A nanobody against a RelE/ParE family toxin from Collinsella

The target is a RelE/ParE family toxin of a type II toxin-antitoxin system from Collinsella, possibly a single domain of it. The binder is a 112-residue nanobody. None of these designs has been made or assayed, so all structures and effects on binding are predictions.

Target sequence: MTYRIRVVPALTERLGEITTYIRDDLGLPKSASMLYDDLEAKFAVIEEFPRAYMVDKDASRAIGEEIRGVSIRSFKLLYWIDDAEQTVLAFAILFRGEDPKALSKNTFLL

Starting design: EVQLVESGGGLVQAGGSLRLSCVASGITIGDNTLAWYRQPPGNERDWVATILFRSTSYADSVKGRFTVSRDNAKNTLYLQMNSLEPEDTATYYCWDYNYNIWGQGTLVTVSS

Residues are numbered sequentially along each chain, not by an antibody scheme. The starting design sits across helices and an adjoining strand of the target. In CDR2, Leu52 and Phe53 rest on the helix bearing target Tyr36 and Phe43, Arg54 pairs with target Glu47, and Ser55 and Ser57 hydrogen-bond to the strand's backbone. CDR1 and CDR3 lie around target Thr12 and Tyr36, with CDR3 reaching Arg23, while framework Trp47 covers target Pro9. Each variant is compared with the working design, the best found up to that point.

1. N98L+Y99Q, in CDR3, leaves the modelled interaction about the same. Asn98 hydrogen-bonds to target Tyr36; leucine instead packs against target Thr19, Ala32 and Tyr36, keeping the backbone bond to Arg23. Gln99 only grazes Arg23, on which the tyrosine rests. Gains and losses may cancel, and the starting design remains the working design.

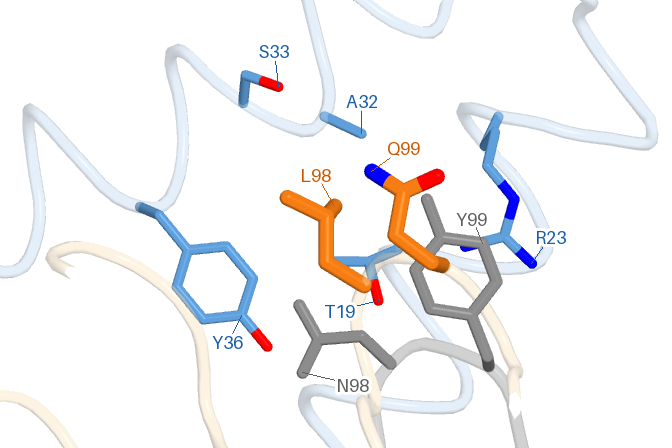
N98L+Y99Q near target Thr19, Arg23, Ala32 and Tyr36, with old side chains gray, new ones orange and target residues blue. Here and below, any dashes link polar atoms that lie close in one sampled model; a bond that most other predictions lack is treated as absent in the text.

2. With F53Q in CDR2 and Y97L in CDR3, the modelled interaction gets much weaker. Phe53 normally lies against target Tyr36, Leu39, Glu40 and Phe43, and Tyr97 against Thr12 and Glu13. The variant has no reliable placement. A polar amide seems a poor match for the largely hydrophobic site of Phe53, but either mutation could be responsible.

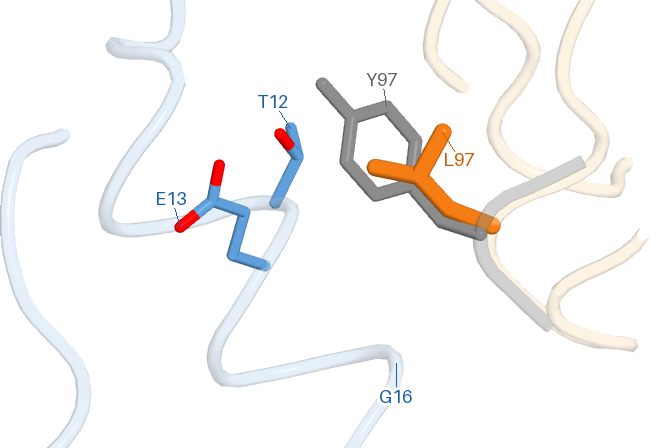
Y97L laid onto the working design's pose, beside target Thr12, Glu13 and Gly16.

3. S55N+S57T, in CDR2, makes the modelled interaction weaker. The serines hydrogen-bond to the backbone of target Ile5 and Val7, respectively. Both replacements can also form hydrogen bonds, but they are bulkier and may fit less easily along the strand. The binding geometry is too uncertain to confirm this.

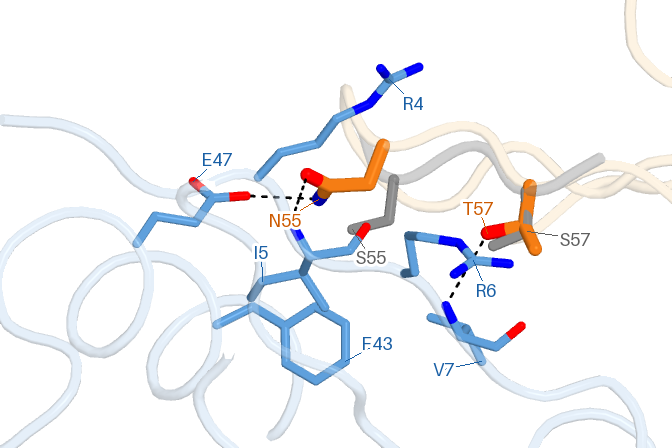
S55N+S57T with target Arg4 to Val7, Phe43 and Glu47.

4. D31R+T33N, in CDR1, makes the modelled interaction stronger. Asp31 holds a negative charge close to target Asp37 and Glu40. Arginine forms salt bridges with them, packs on Tyr36 and Asp37, and hydrogen-bonds to the Tyr36 backbone. Asn33 trades threonine's hydrogen bond to target Tyr36 for one to the Thr12 backbone and packs on both residues. Turning repulsion into attraction is the likeliest explanation, although the mutations are not separated. Both enter the working design.

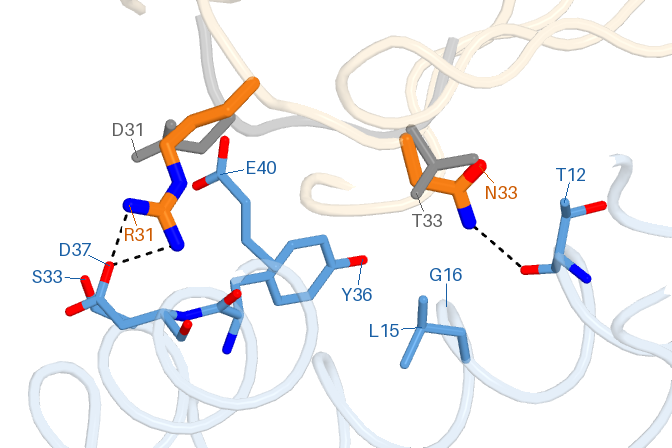
D31R+T33N among target Thr12, Tyr36, Asp37 and Glu40.

5. N32D+T50V+Y97E touches all three CDRs, and the modelled interaction becomes far weaker. In the working design, Asn32 has no lasting contact with the target, Thr50 packs on target Thr12, and Tyr97 on Thr12 and Glu13. The variant adds negative charge facing an already acidic surface, but it finds no dependable pose and the cause stays open.

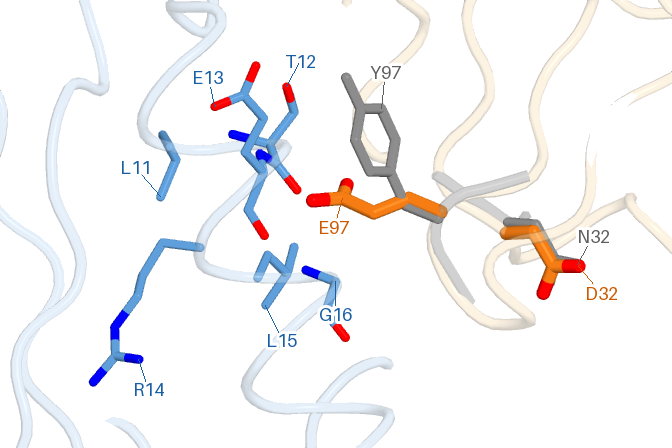
Y97E and N32D laid onto the working design's pose, with target Leu11 to Gly16.

6. For S57Q in CDR2 with Y97S in CDR3, the modelled interaction is weaker. Gln57 packs on target Arg6 and Val7 but lacks serine's bond to the Val7 backbone. Ser97 merely brushes the helix on which tyrosine packs. Binder Arg31 also shifts its packing from target Tyr36 to Glu40. The lost bond and the reduced cover of Thr12 are both plausible costs.

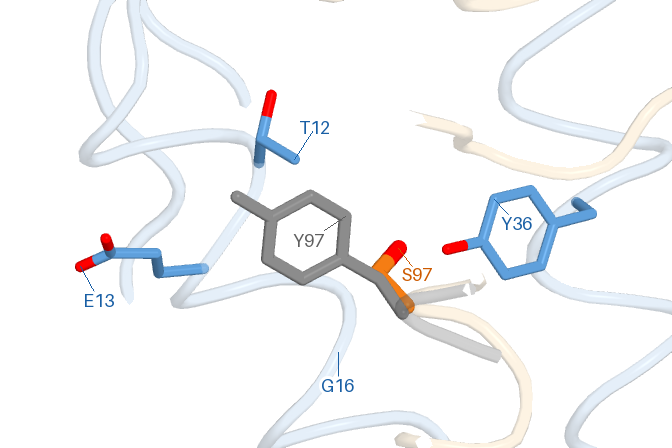
Y97S beside target Thr12, Glu13, Gly16 and Tyr36.

7. G30S in CDR1, with T50V+S55I in CDR2, gives a stronger modelled interaction. Position 30 makes no steady contact before or after, and Val50 packs on target Thr12 as threonine does. Ile55 gives up serine's backbone bond but packs on target Ile5, Val7 and Phe43, spanning strand and helix. This hydrophobic fit probably outweighs the packing that binder Arg31 loses on Tyr36 and Asp37, and Leu52 on Phe43, though no mutation is isolated. All three are carried forward.

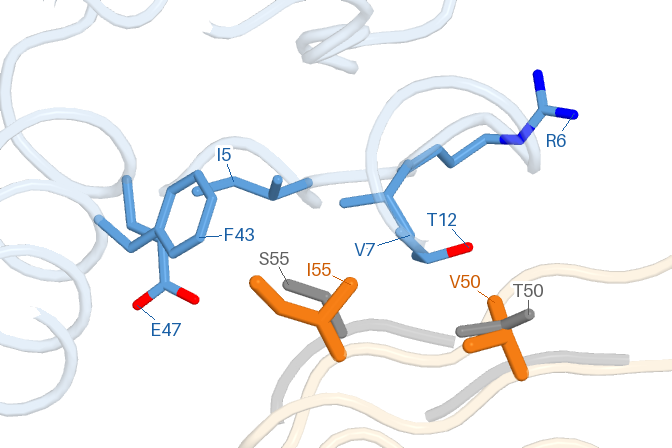
S55I and T50V with target Ile5, Val7, Thr12 and Phe43.

8. Under R54K+I55N, in CDR2, the modelled interaction weakens sharply. Lys54 keeps the salt bridge to target Glu47. Asn55 hydrogen-bonds to the target's Ile5 backbone and still touches Ile5 and Phe43, but not Val7. Binder Ser57 also stops packing on Val7, and Tyr97 loses a hydrogen bond it makes to Thr12 in the working design. The result suggests that a polar bond cannot replace hydrophobic cover here, though lysine may share the blame.

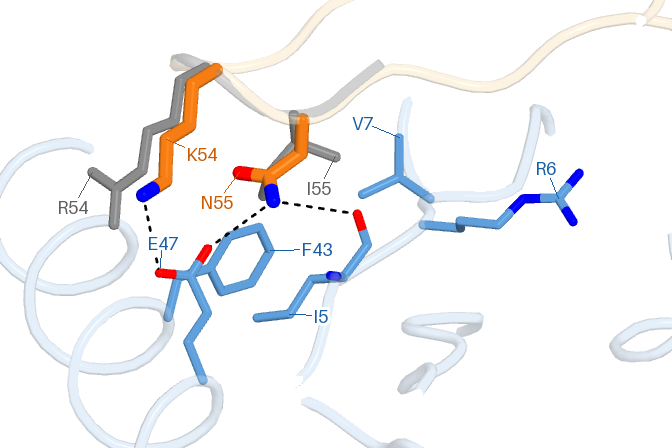
I55N and R54K with target Ile5, Val7, Phe43 and Glu47.

9. R31K in CDR1 plus F53R in CDR2 yields a much weaker modelled interaction. Lys31 scarcely reaches target Ser33 and Tyr36, and the salt bridges to Asp37 and Glu40 pass to Arg53. That arginine no longer packs on target Leu39 or Phe43, and binder Ile55 loses Val7. The acidic patch still has a partner, apparently at the price of the hydrophobic contact beside it.

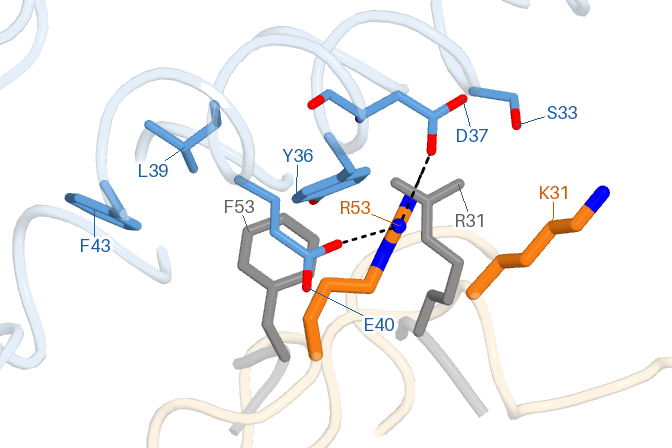
F53R and R31K facing target Tyr36, Asp37, Leu39, Glu40 and Phe43.

10. R54L+T56I, in CDR2, leaves the modelled interaction far weaker. In the working design Arg54 pairs with target Glu47, and Thr56 hydrogen-bonds to target Arg4. Neither aliphatic side chain can supply such a bond, which may explain why the variant settles into no clear pose.

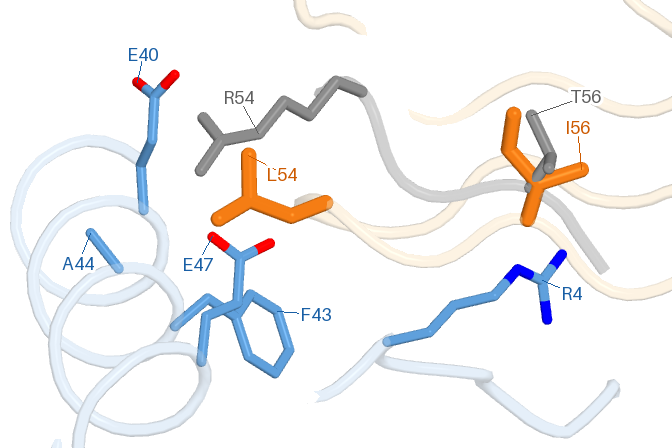
R54L+T56I laid onto the working design's pose, near target Arg4, Phe43 and Glu47.

11. The modelled interaction of V50E+S57V, also in CDR2, is much weaker. Glutamate puts a charge where Val50 packs on target Thr12, and Val57 lacks a hydroxyl for the target's Val7 backbone. Either could be costly, but the variant's position on the target is unresolved.

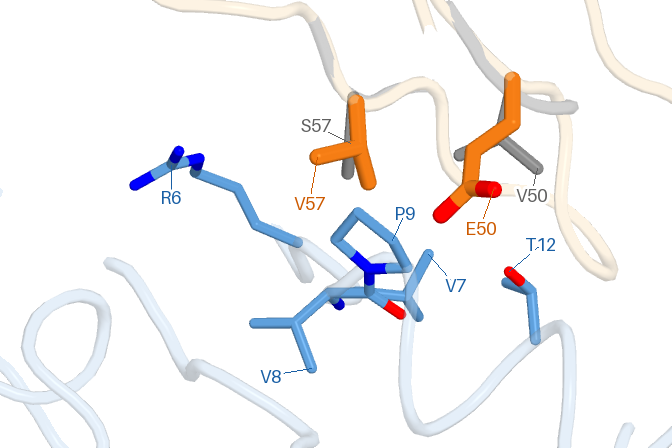
S57V and V50E laid onto the working design's pose, with target Arg6 to Pro9 and Thr12.

12. With N33W in CDR1 and F53Y+S57L in CDR2, the modelled interaction weakens greatly. All three side chains grow: tryptophan where Asn33 fits against target Thr12 and Tyr36, tyrosine in the hydrophobic site of Phe53, and leucine where Ser57 bonds to target Val7. Crowding is a reasonable guess, with no trustworthy pose to check it against.

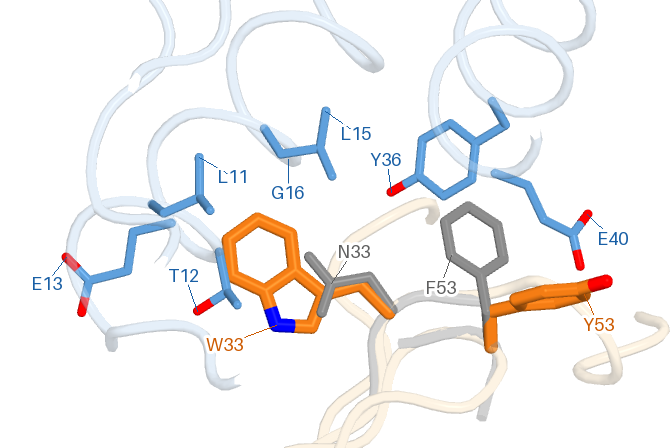
N33W and F53Y laid onto the working design's pose, near target Thr12, Leu15, Tyr36 and Glu40.

13. F53I+S57T in CDR2, with Y97F in CDR3, makes the modelled interaction far weaker. Ile53 keeps target Leu39, Glu40 and Phe43 but misses Tyr36, while Thr57 preserves the bond to the Val7 backbone. Phe97 packs on target Thr12 and Tyr36 but cannot hydrogen-bond to Thr12. Binder Leu52 gains packing, yet Arg31 loses its salt bridges and Asn33 its bond to the Thr12 backbone. The damage seems to spread beyond the mutated positions.

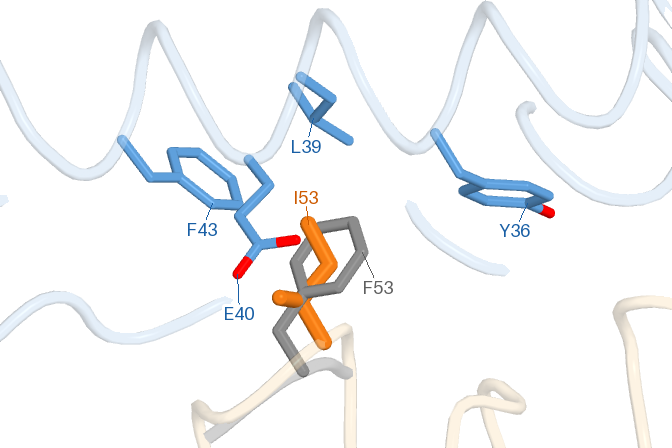
F53I against target Tyr36, Leu39, Glu40 and Phe43.

14. N33T in CDR1, with Y97E in CDR3, makes the modelled interaction stronger. Thr33, the original residue, regains its hydrogen bond to target Tyr36 in place of asparagine's bond to the Thr12 backbone. Glu97 keeps the packing and hydrogen bond at target Thr12 and adds a bond to the Glu13 backbone, while binder Trp95 now packs on Glu13. These contacts may offset the like charges of Glu97 and Glu13. Both mutations join the working design. Since it now contains Val50 and Glu97, suspicion for variant 5 falls on N32D, although the backgrounds differ.

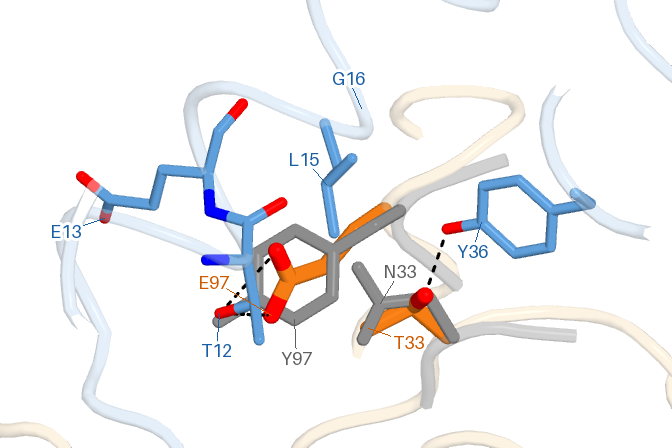
Y97E and N33T with target Thr12, Glu13, Gly16 and Tyr36.

15. S57G+Y58G, in CDR2, produces a far weaker modelled interaction. Gly57 loses serine's hydrogen bond and most of its contact with target Val7, and Gly58 loses tyrosine's faint touch on Arg6. Adjacent glycines may also loosen this segment. New packing of binder Leu52 on target Leu15 does not make up the difference.

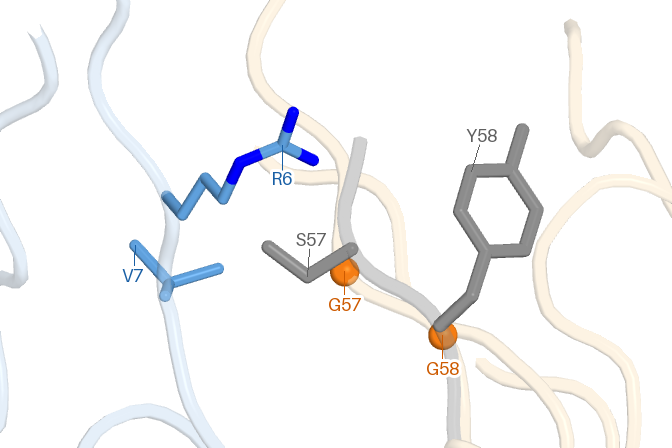
S57G+Y58G beside target Arg6 and Val7.

16. R54N+I55L, in CDR2, weakens the modelled interaction greatly. Asparagine cannot reproduce the salt bridge of Arg54 to target Glu47, and leucine branches differently from Ile55, which fits against target Ile5, Val7 and Phe43. No reliable pose emerges, so the effects of charge and shape cannot be told apart.

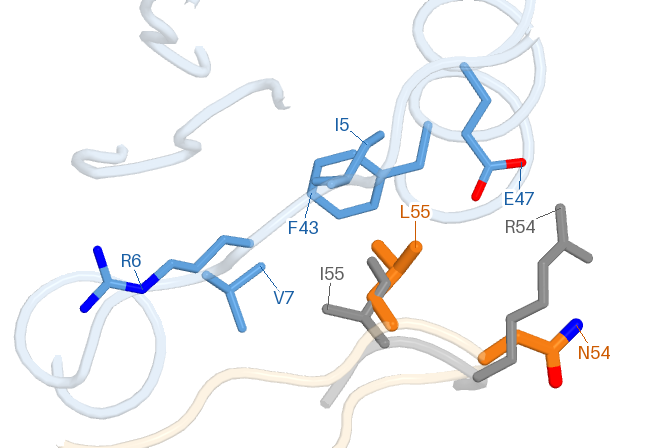
I55L and R54N laid onto the working design's pose, with target Ile5, Val7, Phe43 and Glu47.

The best design overall is variant 14, which differs from the start by G30S+D31R+T50V+S55I+Y97E. Its modelled interaction is far stronger than that of the starting design, and its interface is predicted with confidence.

Final design: EVQLVESGGGLVQAGGSLRLSCVASGITISRNTLAWYRQPPGNERDWVAVILFRITSYADSVKGRFTVSRDNAKNTLYLQMNSLEPEDTATYYCWDENYNIWGQGTLVTVSS

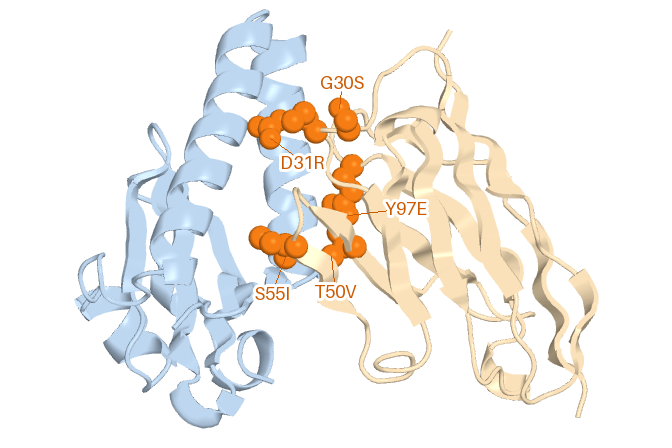
The final complex, with the target pale blue, the binder pale orange and side chains that differ from the start as orange spheres.

For this target, the predictions favor a hydrophobic center flanked by positive charges. Binder Phe53 covers target Tyr36, Leu39, Glu40 and Phe43, with Leu52 alongside, and Ile55 links Phe43 to the strand at Ile5 and Val7. Arginines at binder positions 31 and 54 meet target Asp37 and Glu40 on one side and Glu47 on the other. Position 57 is best served by a small serine that bonds to the target's Val7 backbone.

Around target Thr12, the predictions favor compact Thr33 and Val50, with Glu97 hydrogen-bonding to the helix. Trp47 on target Pro9, and Asn98 and Tyr99 near Arg23, complete the interface, the latter pair tolerating some change.

The predictions argue against an acid at binder position 31 or 50, a polar residue at 55, an uncharged one at 54, and replacing Phe53 or Ser57. Because every variant combines mutations, these preferences are inferences from the overall pattern.